The target is a cupin type-2 domain-containing protein from Thermoprotei: MVIKINFLSISKDWVQLLGENKLKSIRYINIHFYRPGETHTVHRHEDREEIFIGFQGKGKVITGKKEIDVTRGDILLFGVNEEHGFIADEEEPFAYLCIGLNIP

The starting design is a 79-residue minibinder: DDKLNITLPFKIDASAEDFEEQVEKAVDEIMEALGKIKGFESLSNDPDLRLLLYRIIFAAAKAAGEKGEKLELTVNISQ

Predicted complex (target, then binder):
Amino acid sequence: MVIKINFLSISKDWVQLLGENKLKSIRYINIHFYRPGETHTVHRHEDREEIFIGFQGKGKVITGKKEIDVTRGDILLFGVNEEHGFIADEEEPFAYLCIGLNIP
Amino acid sequence: DDKLNITLPFKIDASAEDFEEQVEKAVDEIMEALGKIKGFESLSNDPDLRLLLYRIIFAAAKAAGEKGEKLELTVNISQ
Repeated sequence: MVIKINFLSISKDWVQLLGENKLKSIRYINIHFYRPGETHTVHRHEDREEIFIGFQGKGKVITGKKEIDVTRGDILLFGVNEEHGFIADEEEPFAYLCIGLNIP
Repeated sequence: DDKLNITLPFKIDASAEDFEEQVEKAVDEIMEALGKIKGFESLSNDPDLRLLLYRIIFAAAKAAGEKGEKLELTVNISQ
């Protein structure tokens, strides 16, 4: 777990706060949608980092032994082999964007 | 099938005179595809999401251009 910031509460330069070097290794952007109460099983990636960016709704990210509340605008970085799973709120749907980053 | 999967490949050249238009077109295609996601159609008109996507793709393409490369990016949209 590296960064939790919210791009809606930070100036328009938040891309610089994530570091341009991270974006140099971009591999893909996946946009995922969850119905209320849906979950994504905890998993990890051996070959990449991922950036999570929430866009609609709220939920919880499960990483290791922690639960992290997330909502629209929250940004999290998952390192190589860092576990992450997701639980959408029971009352509203959730949408997030996942950016895959090659390992240098 | 009640699951939707859309894959959008992009190739963007930061050295081109129309670089910004290429980024805008890519973002437009992504936003249009979001309008097909039942229950999330309002995201296709979300100015914060549009701006976020623009800045990410712009920065990624500039970084590829600094290496003398074009950005090759796949955007996957799934429900």

The site combines a strand edge with a largely hydrophobic surface. The binder's second strand pairs with the backbone of target I29, I31 and F33, while its third helix lies across target F7, W14, I26, I53 and F55. Nearby, target R72 offers a positive charge.

All structures and binding outcomes here are computed, and none is measured. Each candidate edits the best binder so far, called the incumbent.

Could K67D+T74Y weaken the interaction with the target?

Result: Unlikely; predicted binding stays similar, and the incumbent remains. On the third helix, K67 hardly reaches target K24, whereas D67 forms a salt bridge with it. On the strand, Y74 keeps the backbone hydrogen bond to target I29 and adds one to R27. These plausible additions bring no evident advantage.

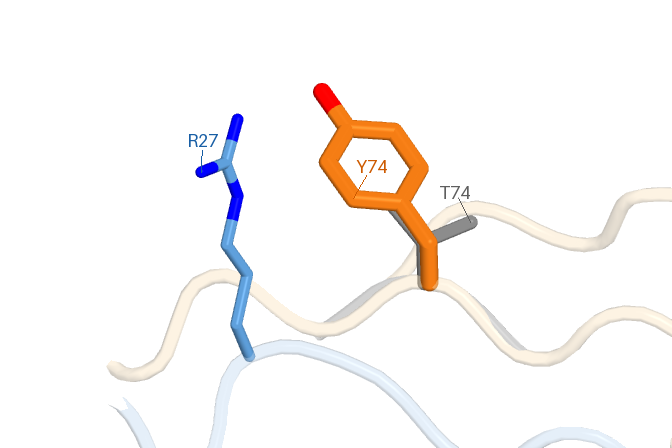
T74Y beside target R27, with the old side chain gray, the new one orange and the target blue. Dashes in these pictures mark polar contacts in a single prediction; the text counts only contacts that most of the models share.

Which is expected to bind more tightly, L71Y+L73A or the incumbent?

Result: The incumbent. Strand position 71 only grazes the target with either side chain. L73 rests against target I26, Y28 and I29, but A73 makes no lasting contact, and binder T74 loses its backbone bond to target I29. Lost hydrophobic bulk may loosen the strand, though neither edit is tested alone.

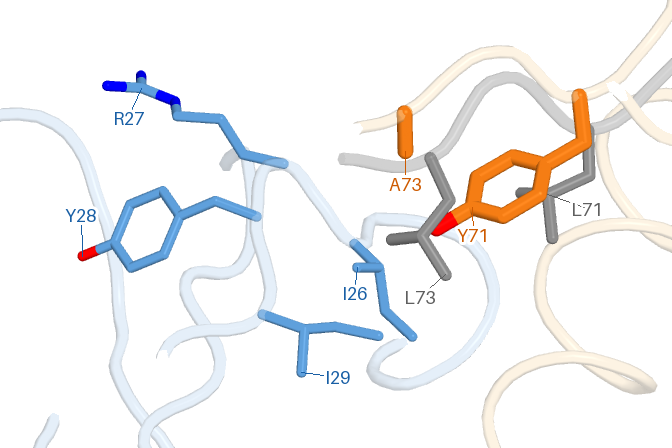
L71Y+L73A with target I26, R27, Y28 and I29.

After L73E, does binding to the target go down?

Result: Yes, predicted binding drops sharply. No reliable pose emerges, so the new contacts are unknown. A charged carboxylate is probably a poor substitute for leucine against target I26, Y28 and I29.

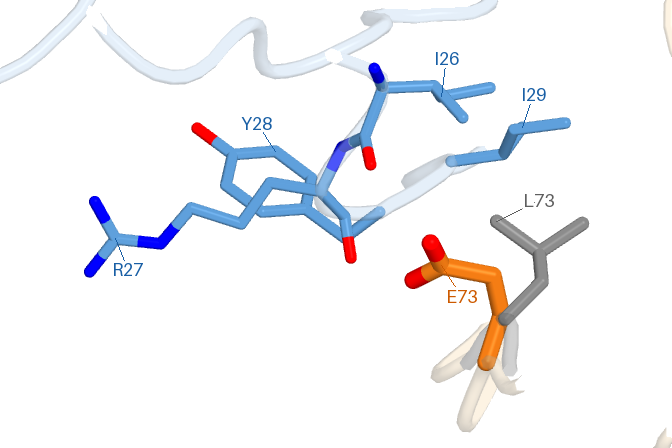
L73E overlaid on the incumbent's pose, near target I26, R27, Y28 and I29.

Suppose L34V+I37V+S44A were present. Would this be a poorer binder?

Result: No, it is predicted to be a better one, and it becomes the incumbent. V34 in the first helix and V37 in the following loop both keep contact with target F33, although position 34 gives up I31. Position 44, in the second helix, has no stable contact either way. On the strand, binder V75 now reaches target I31, and binder I77 reaches target F33. The smaller valines may let the strand settle closer, but no single edit can take the credit.

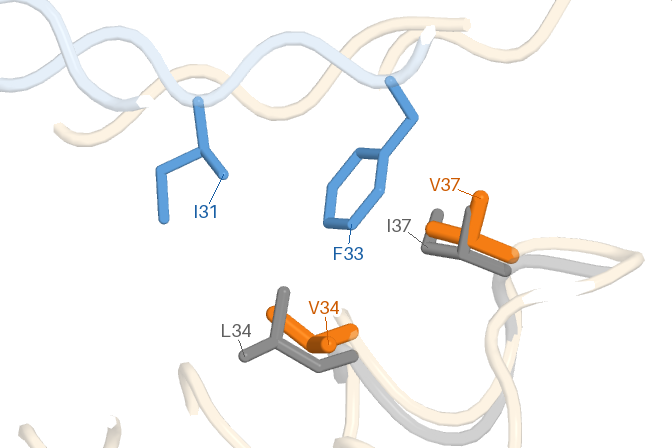
L34V+I37V with target I31 and F33.

Could F40M+I77Y weaken the interaction?

Result: Yes, it likely weakens it greatly. In the incumbent, loop residue F40 nestles among target F33, Q56, P93 and A95, while strand residue I77 touches target I31 and F33. The candidate cannot be placed with confidence. Losing the ring at 40, crowding position 77, or both could be responsible.

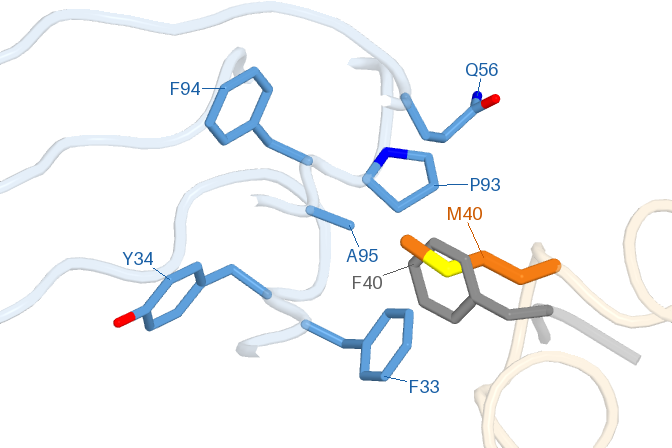
F40M among target F33, Q56, P93, F94 and A95.

Compare A60G with the incumbent: which binds more tightly?

Result: Neither; they look equivalent in prediction, so A60 stays. This third-helix alanine leans on target I26, while glycine only brushes L23 and I26. Binder A59 gains contact with target L23, and binder L73 loses target I26. The methyl group appears dispensable.

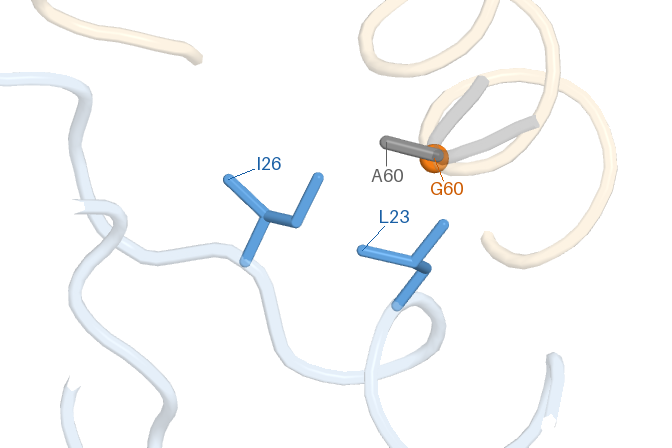
A60G beside target L23 and I26.

Does binding go down after L49I+A60L?

Result: Yes, it is predicted to fall. Position 49, on the third helix, touches target F55 either way, and L60 reaches target L23 as well as I26. Elsewhere, binder L43 loses target F55, and binder R55 loses a salt bridge to target D13. The altered side chains may shift the helix.

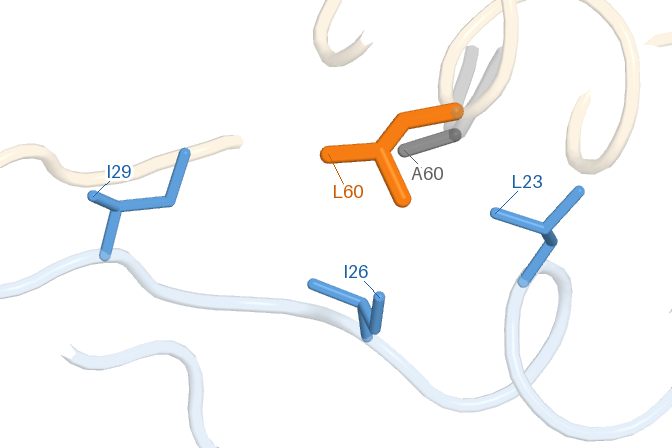
A60L with target L23, I26 and I29.

Suppose V75R were present. Would the design bind less well?

Result: Yes, far less well in prediction, with no dependable pose. On the strand, V75 sits against target I29 and I31. Arginine is probably too long and too polar for that hydrophobic space.

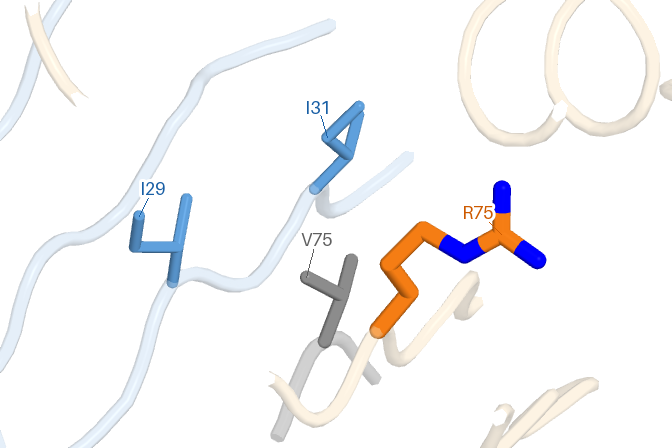
V75R beside target I29 and I31.

Could S78L weaken the interaction?

Result: Unlikely; modelled binding stays similar, and the edit is not kept. Leucine trades serine's hydrogen bond to target H32 for packing against N30 and H32. The strand's backbone bonds to target I31 and F33 survive, which may explain the tolerance.

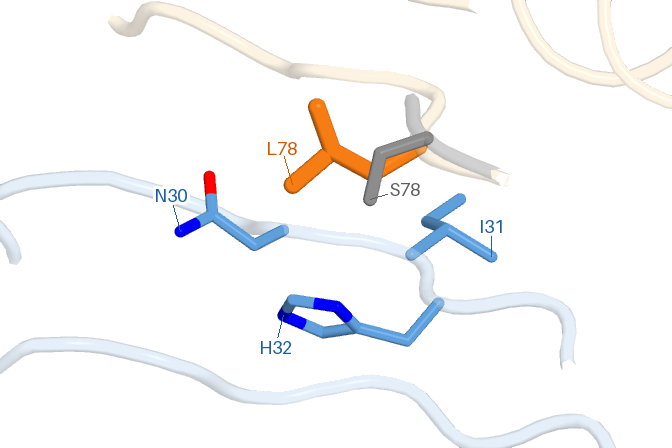
S78L with target N30, I31 and H32.

Which binds more tightly, F40L or the incumbent?

Result: The incumbent is predicted to. Leucine retains target F33 but loses Q56, P93 and A95, and binder V34 and V37 also slip off target F33. Hydrophobicity alone seems insufficient where phenylalanine's broad ring spans the pocket.

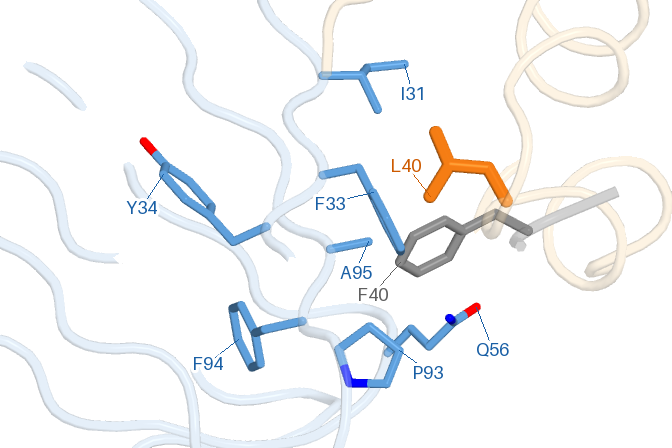
F40L among target F33, Q56, P93, F94 and A95.

After S78E, does binding decline?

Result: No, computed binding stays level, and the incumbent stands. Like serine, glutamate hydrogen-bonds to target H32 and preserves the backbone pairing with I31 and F33. Together with S78L, this suggests that the backbone matters more here than the side chain.

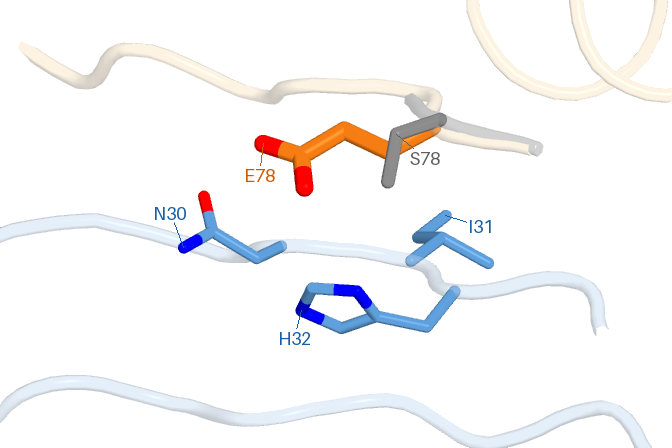
S78E with target N30, I31 and H32.

Suppose A59R+Q79H were present. Would the binder be poorer?

Result: No, it is predicted to be about as good, and neither edit is kept. On the third helix, A59 scarcely meets target V15 and L23, whereas R59 contacts V15 and forms a salt bridge with target D13. Terminal H79 keeps target F33 and adds R35. Binder R55 loses its own bridge to D13, so gains and losses may cancel.

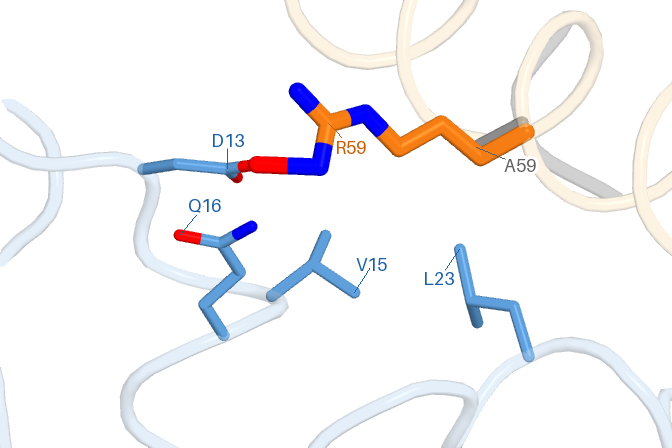
A59R near target D13, V15, Q16 and L23.

Could A59L weaken the interaction?

Result: Unlikely; it is expected to strengthen it, and this candidate becomes the incumbent. Leucine settles against both target V15 and L23, which alanine only skims. It probably fills a hydrophobic gap without disturbing neighbouring contacts.

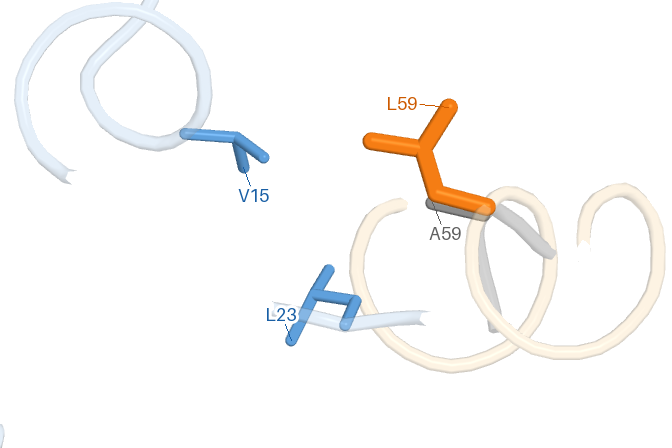
A59L beside target V15 and L23.

Compare A60L alone with the incumbent: which binds more tightly?

Result: The incumbent, by a wide predicted margin. L60 again adds target L23 to its contact with I26, but binder I56, L73 and V75 lose target I99, I26 and I29, respectively. Bulk here seems to wedge the surfaces apart, consistent with L49I+A60L and with the tolerance for glycine.

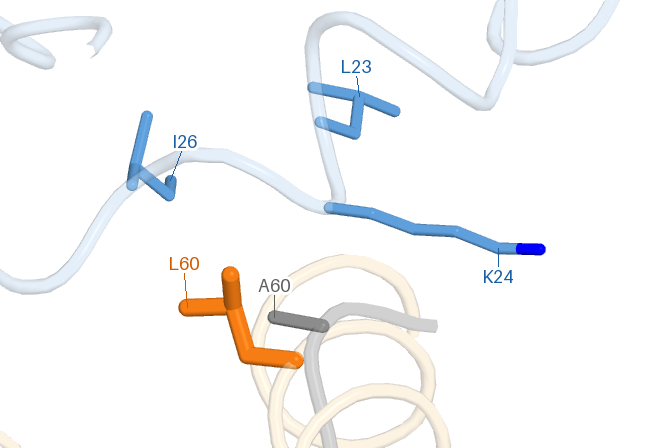
A60L with target L23, K24 and I26.

Does binding go down after D46N+N76E?

Result: Yes, modelled binding falls. Loop residue D46 has a salt bridge to target R72, while neutral N46 rests on target F55 instead. On the strand, E76 keeps the backbone pairing but loses asparagine's hydrogen bond to target N30. Either polar loss could matter.

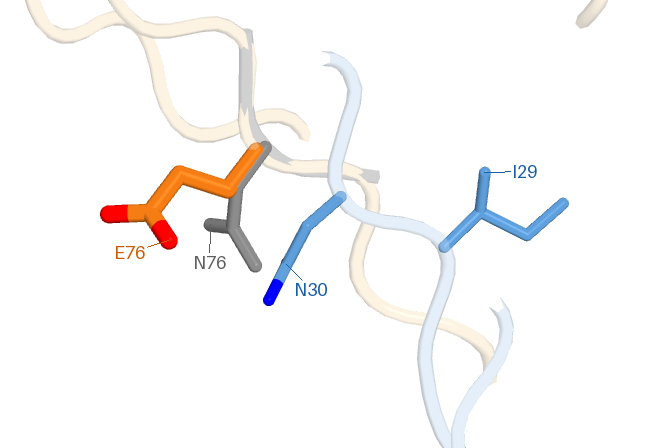
N76E beside target I29 and N30.

Suppose D2E+L52I were present. Would the binder be poorer?

Result: No, it is predicted to be better, and it becomes the incumbent. Near the N-terminus, E2 gives up a backbone hydrogen bond to target R35. On the third helix, I52 keeps target F7 and I53 and exchanges W14 for F55. Binder L53 gains target L97, and binder R55 gains target L18. Isoleucine's branching may seat the helix better, although the edits are not separated.

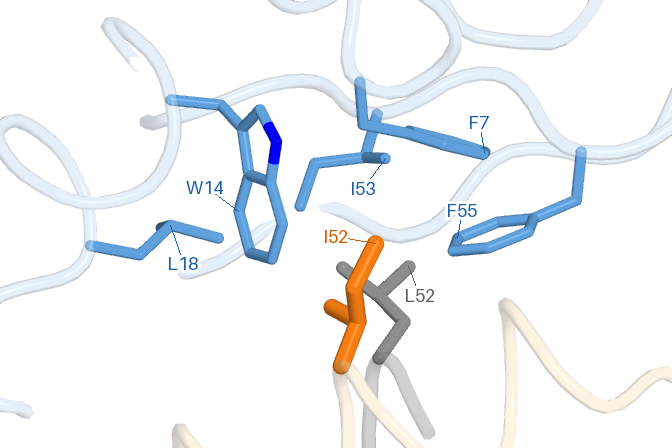
L52I among target F7, W14, L18, I53 and F55.

Could D1Y weaken the interaction?

Result: Yes, it is predicted to weaken it, so D1 stays. Neither terminal side chain holds a contact with the target, and the contacts do not explain the outcome.

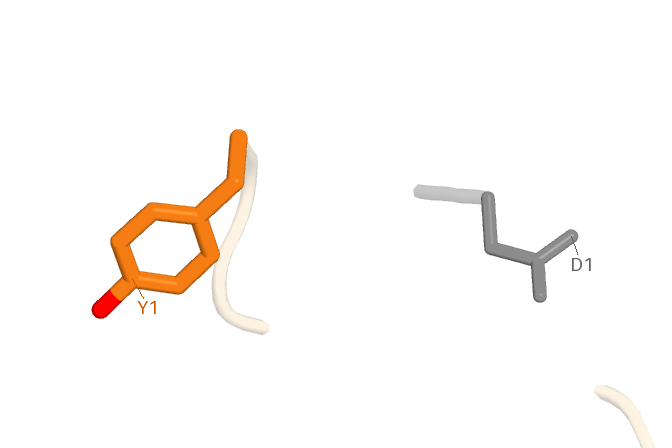
D1Y, with the old binder overlaid on the new pose and no target residue close enough to draw.

The overall best design carries D2E+L34V+I37V+S44A+L52I+A59L and is predicted to bind far better than the start, with a confidently modelled interface: DEKLNITLPFKIDASAEDFEEQVEKAVDEIMEAVGKVKGFESLANDPDLRLILYRIIFLAAKAAGEKGEKLELTVNISQ

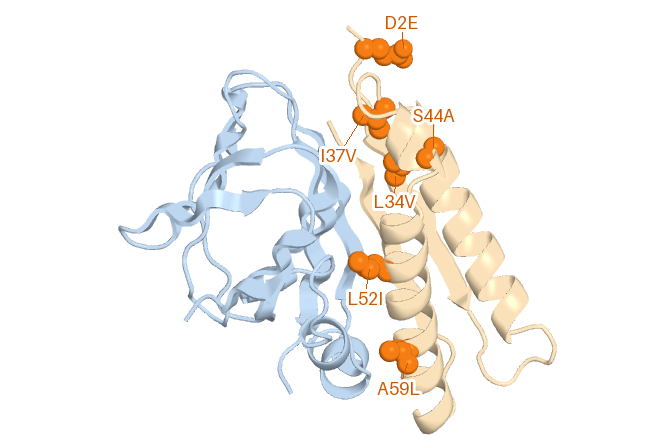
The final complex, with the target pale blue, the binder pale orange and side chains that differ from the start as orange spheres.

Against this target, the predictions favor a strand whose positions 74, 76 and 78 pair with the backbone of target I29, I31 and F33, supported by hydrophobic L73, V75 and I77. They prefer phenylalanine at binder position 40, beside target F33 and P93. Along the third helix, they favor leucine at 59, near target L23, and a small residue at 60. Binder V34, V37 and I52 belong to favorable combinations, while D46 and N76 are worth retaining together as partners for target R72 and N30.

Binder position 78 accepts small, hydrophobic or acidic side chains. The predictions disfavor glutamate at 73, arginine at 75, loss of the ring at 40 and bulk at 60, and the new salt bridges tried at 59 and 67 come with no clear gain.